Biochemist: The target is an adhesin from a Methanobrevibacter species, possibly just one domain of it. Where does the antibody Fv sit?

Structural biologist: On a patch of strands and adjoining loops. All structures and outcomes here are computed, not measured, with each effect judged by comparing modelled interfaces.

Biochemist: The target reads: MTANSYTGFINTNRLYETIASVASFSFTSGKKYVMQVRGSAEIKIANAEFEVRNEKFEYDAGDDTIYIKTDGVGCTLTILEG

The starting heavy and light chains, each numbered sequentially, read: VH: QVQLVQSGAEVKKPGESVKVSCKASGYTSTVHPLHWVRQAPGQGLEWMGWIIPQFGVIQYNEKFKGRVTITADKSTSTAYMELSSLRSEDTAVYYCAREGHGDEYWGQGTTVTVSS VL: DIQMTQSPSSLSASVGDRVTITCKASQNIYSYLAWYQQKPGKAPKLLISSASSLQSGVPSRFSGSGSGTDFTLTISSLQPEDFATYFCQQDWTGPWTFGQGTKVEIK

Round one puts serine in place of both light Thr93 and Gly94. Thr93 hydrogen-bonds to the target's Arg53 backbone and Glu55, and Gly94's backbone bonds to Glu55.

Structural biologist: Predicted binding is far weaker, with no reliable pose. The loop's shape may be disturbed, though either mutation could be responsible.

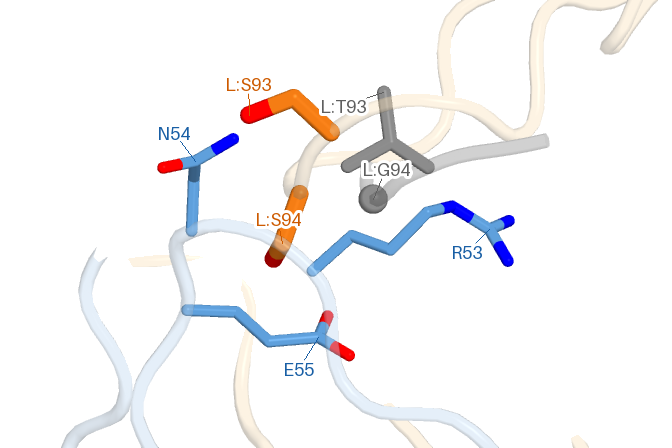
Serines at light 93 and 94 near target Arg53 and Glu55, with old side chains gray, new ones orange and target residues blue. These views use one predicted model apiece and draw its polar contacts as dashes; only those that persist from model to model count as bonds in the text.

Biochemist: What about leucine in place of heavy Phe55, alanine in place of heavy Ile58 and glutamate in place of light Gly94? Phe55 lies against target Ile45, Ala48 and Asp64; the backbones of Phe55 and Ile58 bond to target Asp60 and Glu58 respectively.

Structural biologist: Again, predicted binding is much weaker and the placement uncertain. Glutamate might repel target Glu55, but that mutation isn't isolated.

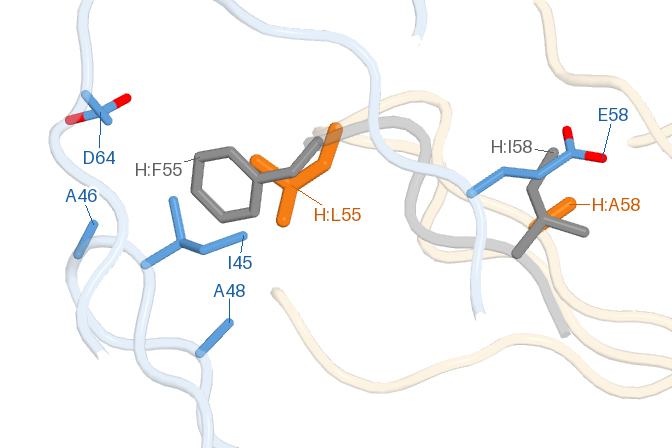
Heavy Leu55 and Ala58 overlaid on the earlier pose, near target Ile45, Ala48 and Glu58.

Biochemist: And tyrosine, methionine and arginine in place of those same residues, respectively?

Structural biologist: Predicted binding is essentially unchanged, so the starting sequence remains the working design. Tyr55 adds target Ala46, Met58 touches Glu58 and Asp60, and Arg94 forms a salt bridge with Glu55. Losses, including light Tyr32's bond to target Arg53, may offset these gains.

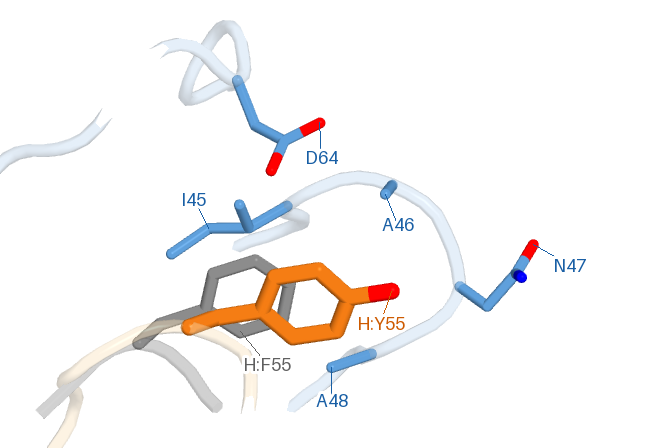
Tyrosine at heavy 55 near target Ile45, Ala46 and Ala48.

Biochemist: Next is isoleucine in place of heavy Val57, which rests on target Phe50 and Phe57.

Structural biologist: It makes no real difference to predicted binding and isn't kept. The extra carbon reaches target Tyr59, apparently to little benefit.

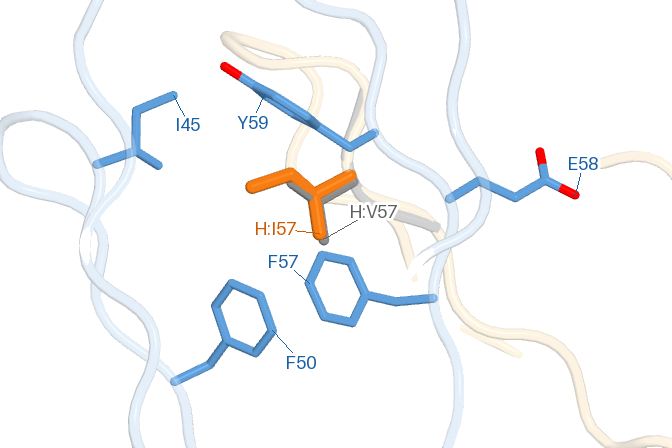
Isoleucine at heavy 57 near target Phe50, Phe57 and Tyr59.

Biochemist: Round five has aspartate in place of heavy Val31, leucine in place of heavy Gln59 and tyrosine in place of light Trp92. Val31 touches target Asn47 and Ala48, Gln59 hydrogen-bonds to Glu55, and Trp92 leans on Arg53 while bonding to it through the backbone.

Structural biologist: Predicted binding is stronger, and this becomes the working design. Asp31 retains Asn47, Tyr92 holds Arg53 as before, and Leu59 lies against Glu55. Nonpolar contact may serve better than an exposed hydrogen bond, but credit can't be divided.

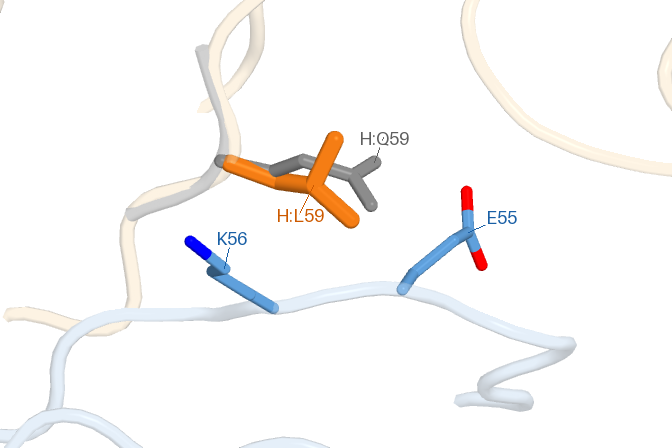
Leucine at heavy 59 near target Glu55 and Lys56.

Biochemist: Now the heavy chain takes leucine in place of Trp50, arginine in place of Gly56 and methionine in place of Val57. Trp50 and Val57 meet target Phe50, while Gly56 grazes Glu58, Tyr59 and Asp60.

Structural biologist: Far weaker predicted binding follows, without a settled pose. Phe50 may lose its cover, or arginine may crowd the target strand.

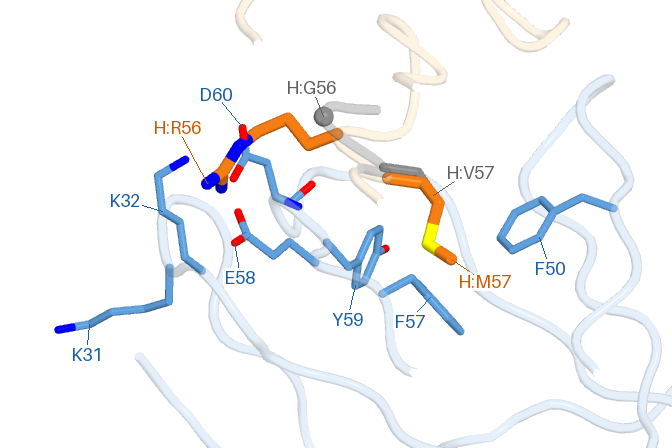
Heavy Arg56 and Met57 overlaid on the earlier pose, near target Phe50, Phe57 and Asp60.

Biochemist: What of glycine in place of heavy Val57 and asparagine in place of light Tyr92, the partners of target Phe50 and Arg53?

Structural biologist: Predicted binding is drastically weaker, and no dependable pose emerges. Both mutations probably strip away useful packing surface.

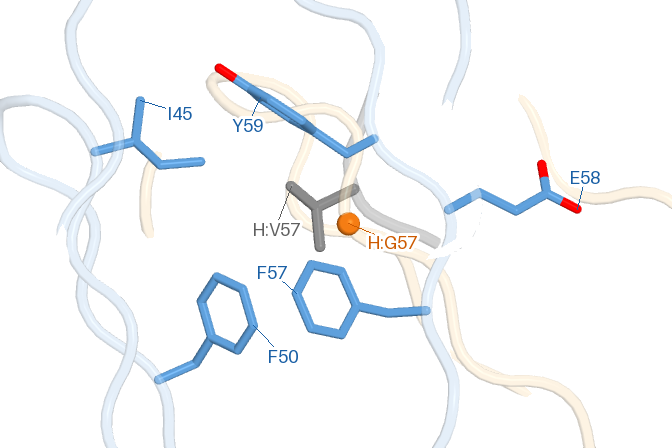
Glycine at heavy 57 overlaid on the earlier pose, near target Phe50 and Phe57.

Biochemist: In the light chain, take glycine in place of Tyr32, tryptophan in place of Tyr92 and leucine in place of Thr93. All three currently hydrogen-bond to target Arg53.

Structural biologist: That leaves predicted binding much weaker. Gly32 loses steady contact and Leu93 touches Arg53 without bonding. Trp92 keeps its predecessor's contacts, so the other mutations are likelier causes.

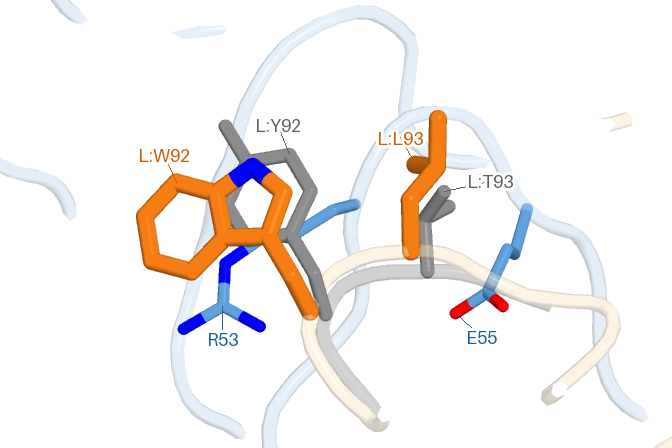
Light Trp92 and Leu93 near target Arg53 and Glu55.

Biochemist: Round nine brings valine in place of heavy Ile58, backbone-bonded to target Glu58, and arginine in place of light Trp96, which has no consistent target contact.

Structural biologist: Predicted binding comes out stronger, and both join the working design. Val58 preserves the backbone bond, while Arg96 forms a salt bridge with target Glu55 despite nearby Arg53. That charge pairing plausibly helps, though it isn't tested alone. Heavy Gly56 also gains a backbone bond to target Asp60.

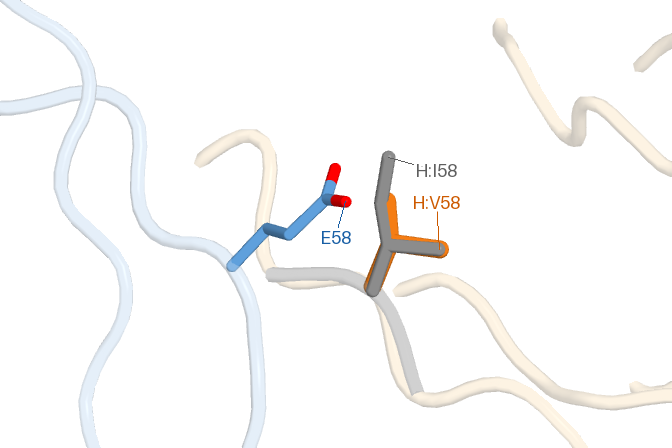
Valine at heavy 58 beside target Glu58.

Biochemist: How about isoleucine in place of light Tyr92, which lies along target Arg53?

Structural biologist: Predicted binding is weaker. Ile92 makes no lasting contact, and light Tyr32 stops packing against Arg53. A flat ring probably supports arginine better than a branched side chain.

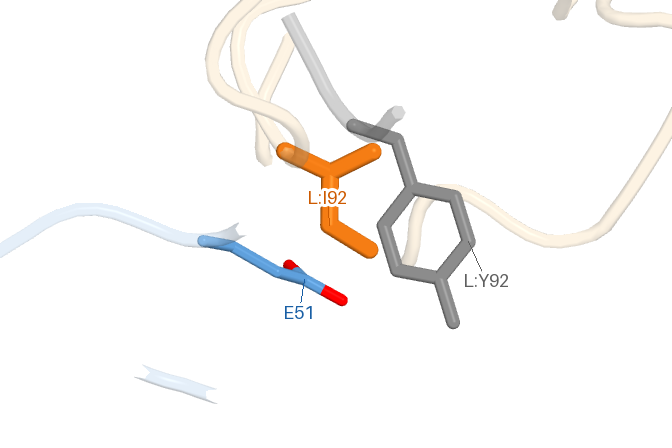
Isoleucine at light 92 with target Glu51, the earlier binder overlaid on the new pose.

Biochemist: Then leucine in place of heavy Gly56, threonine in place of heavy Val57 and lysine in place of light Tyr92? Their target partners include Asp60, Phe50 and Arg53, respectively.

Structural biologist: Here predicted binding is far weaker, with no trustworthy pose. Crowding at 56, polarity at 57 or lysine repelling Arg53 could each contribute.

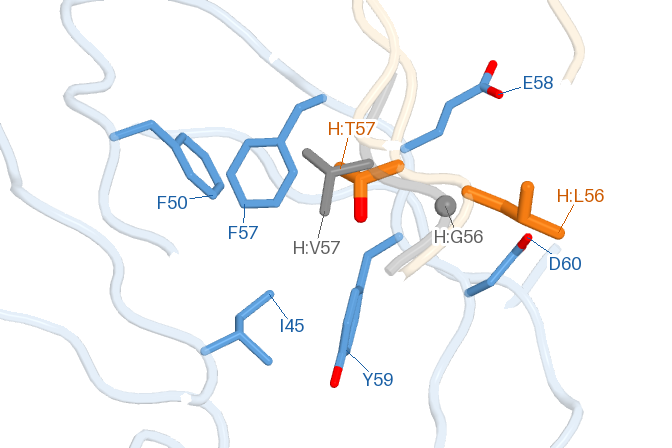
Heavy Leu56 and Thr57 overlaid on the earlier pose, near target Phe50, Phe57 and Asp60.

Biochemist: And valine in place of light Tyr92, against that same Arg53?

Structural biologist: The result is weaker predicted binding. The backbone bond survives but the packing disappears, again suggesting the ring matters. The working design stands.

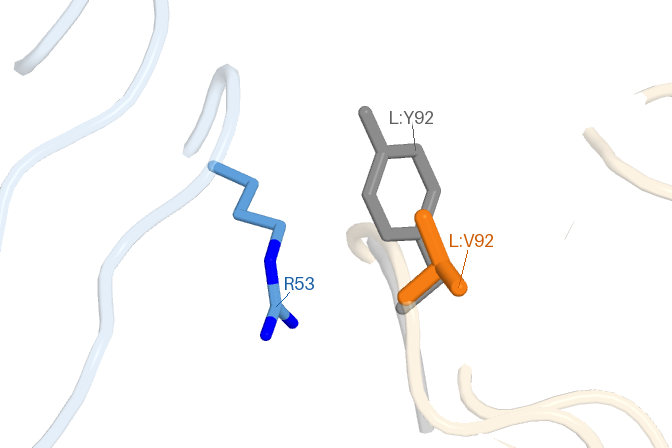
Valine at light 92 beside target Arg53.

Biochemist: Round thirteen is lysine in place of heavy Pro33, which has no stable target contact.

Structural biologist: Predicted binding is stronger, so lysine stays. It only brushes target Phe50. Light Tyr32 regains a hydrogen bond to Arg53, but other contacts vanish, so the contacts don't explain the gain.

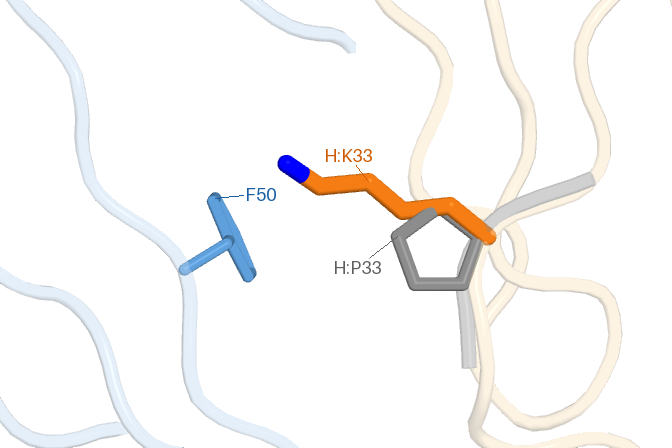
Lysine at heavy 33 near target Phe50.

Biochemist: Consider isoleucine in place of both heavy Phe55 and Val58, with tryptophan in place of light Tyr92. Phe55 covers target Ile45, Ala46, Ala48 and Asp64, Val58 bonds to Glu58, and Tyr92 holds Arg53.

Structural biologist: Stronger predicted binding makes this the working design. Ile58 and Trp92, both starting residues, maintain those contacts. Ile55 touches Ile45, Ala48 and now Phe50, perhaps fitting that hydrophobic patch better, though the mutations come together.

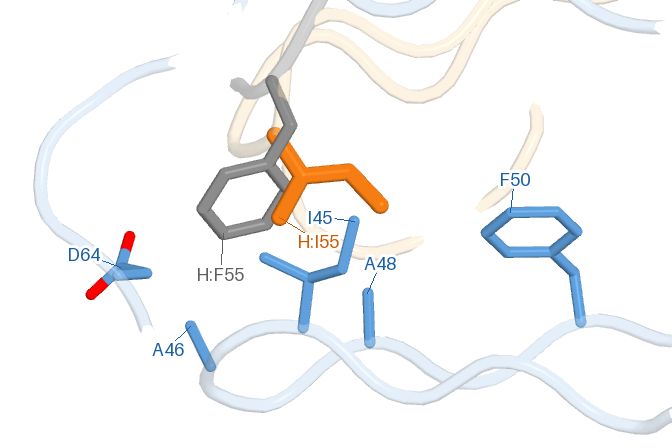
Isoleucine at heavy 55 near target Ile45, Ala48 and Phe50.

Biochemist: What does isoleucine in place of heavy Val57 do now, with valine touching target Phe50, Phe57 and Tyr59?

Structural biologist: This time predicted binding is weaker, so valine stays. Ile57 additionally reaches target Ile45, while heavy Asp31 loses Asn47. Since this mutation was neutral earlier, its changed neighbours may leave less room.

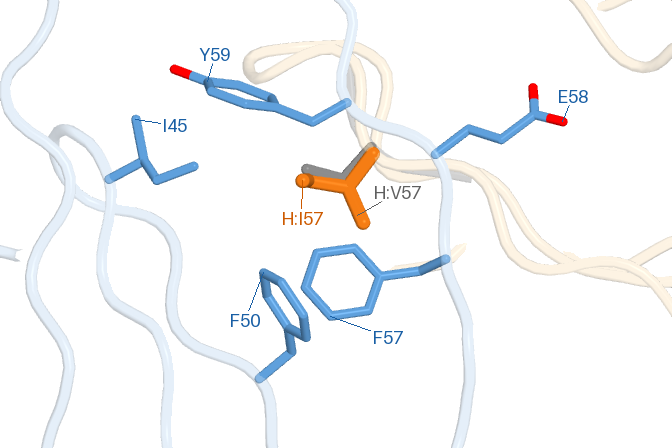
Isoleucine at heavy 57 near target Ile45, Phe50, Phe57 and Tyr59.

Biochemist: Which design is best overall?

Structural biologist: Round fourteen's, with a confidently modelled interface and far stronger predicted binding than the start. It carries heavy Asp31, Lys33, Ile55 and Leu59, plus light Arg96: VH: QVQLVQSGAEVKKPGESVKVSCKASGYTSTDHKLHWVRQAPGQGLEWMGWIIPQIGVILYNEKFKGRVTITADKSTSTAYMELSSLRSEDTAVYYCAREGHGDEYWGQGTTVTVSS VL: DIQMTQSPSSLSASVGDRVTITCKASQNIYSYLAWYQQKPGKAPKLLISSASSLQSGVPSRFSGSGSGTDFTLTISSLQPEDFATYFCQQDWTGPRTFGQGTKVEIK

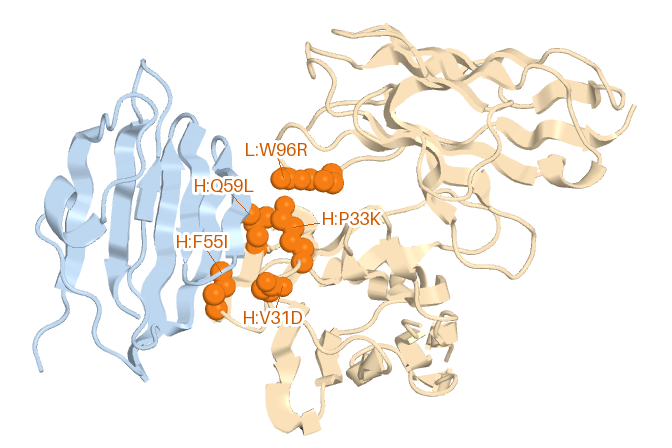
The final complex, target pale blue and binder pale orange, with side chains differing from the start as orange spheres.

Biochemist: So what does this target want?

Structural biologist: The predictions favor hydrophobic cover for target Phe50 and its neighbours, from heavy Trp50, Ile52, Ile55, Val57 and Leu59. Heavy Gly56 and Ile58 bond backbone to backbone with target Asp60 and Glu58, and heavy Lys33 helps for unclear reasons. Target Arg53 prefers an aromatic at light 92, flanked by light Tyr32 and Thr93, while Glu55 appears to welcome a positive partner such as light Arg96.

They argue against branched aliphatics at light 92 and against enlarging heavy Val57 in the final design. Less certainly, since these come only in combinations, avoid bulk at heavy 56, acid at light 94, and shrinking heavy Trp50 or light Tyr32.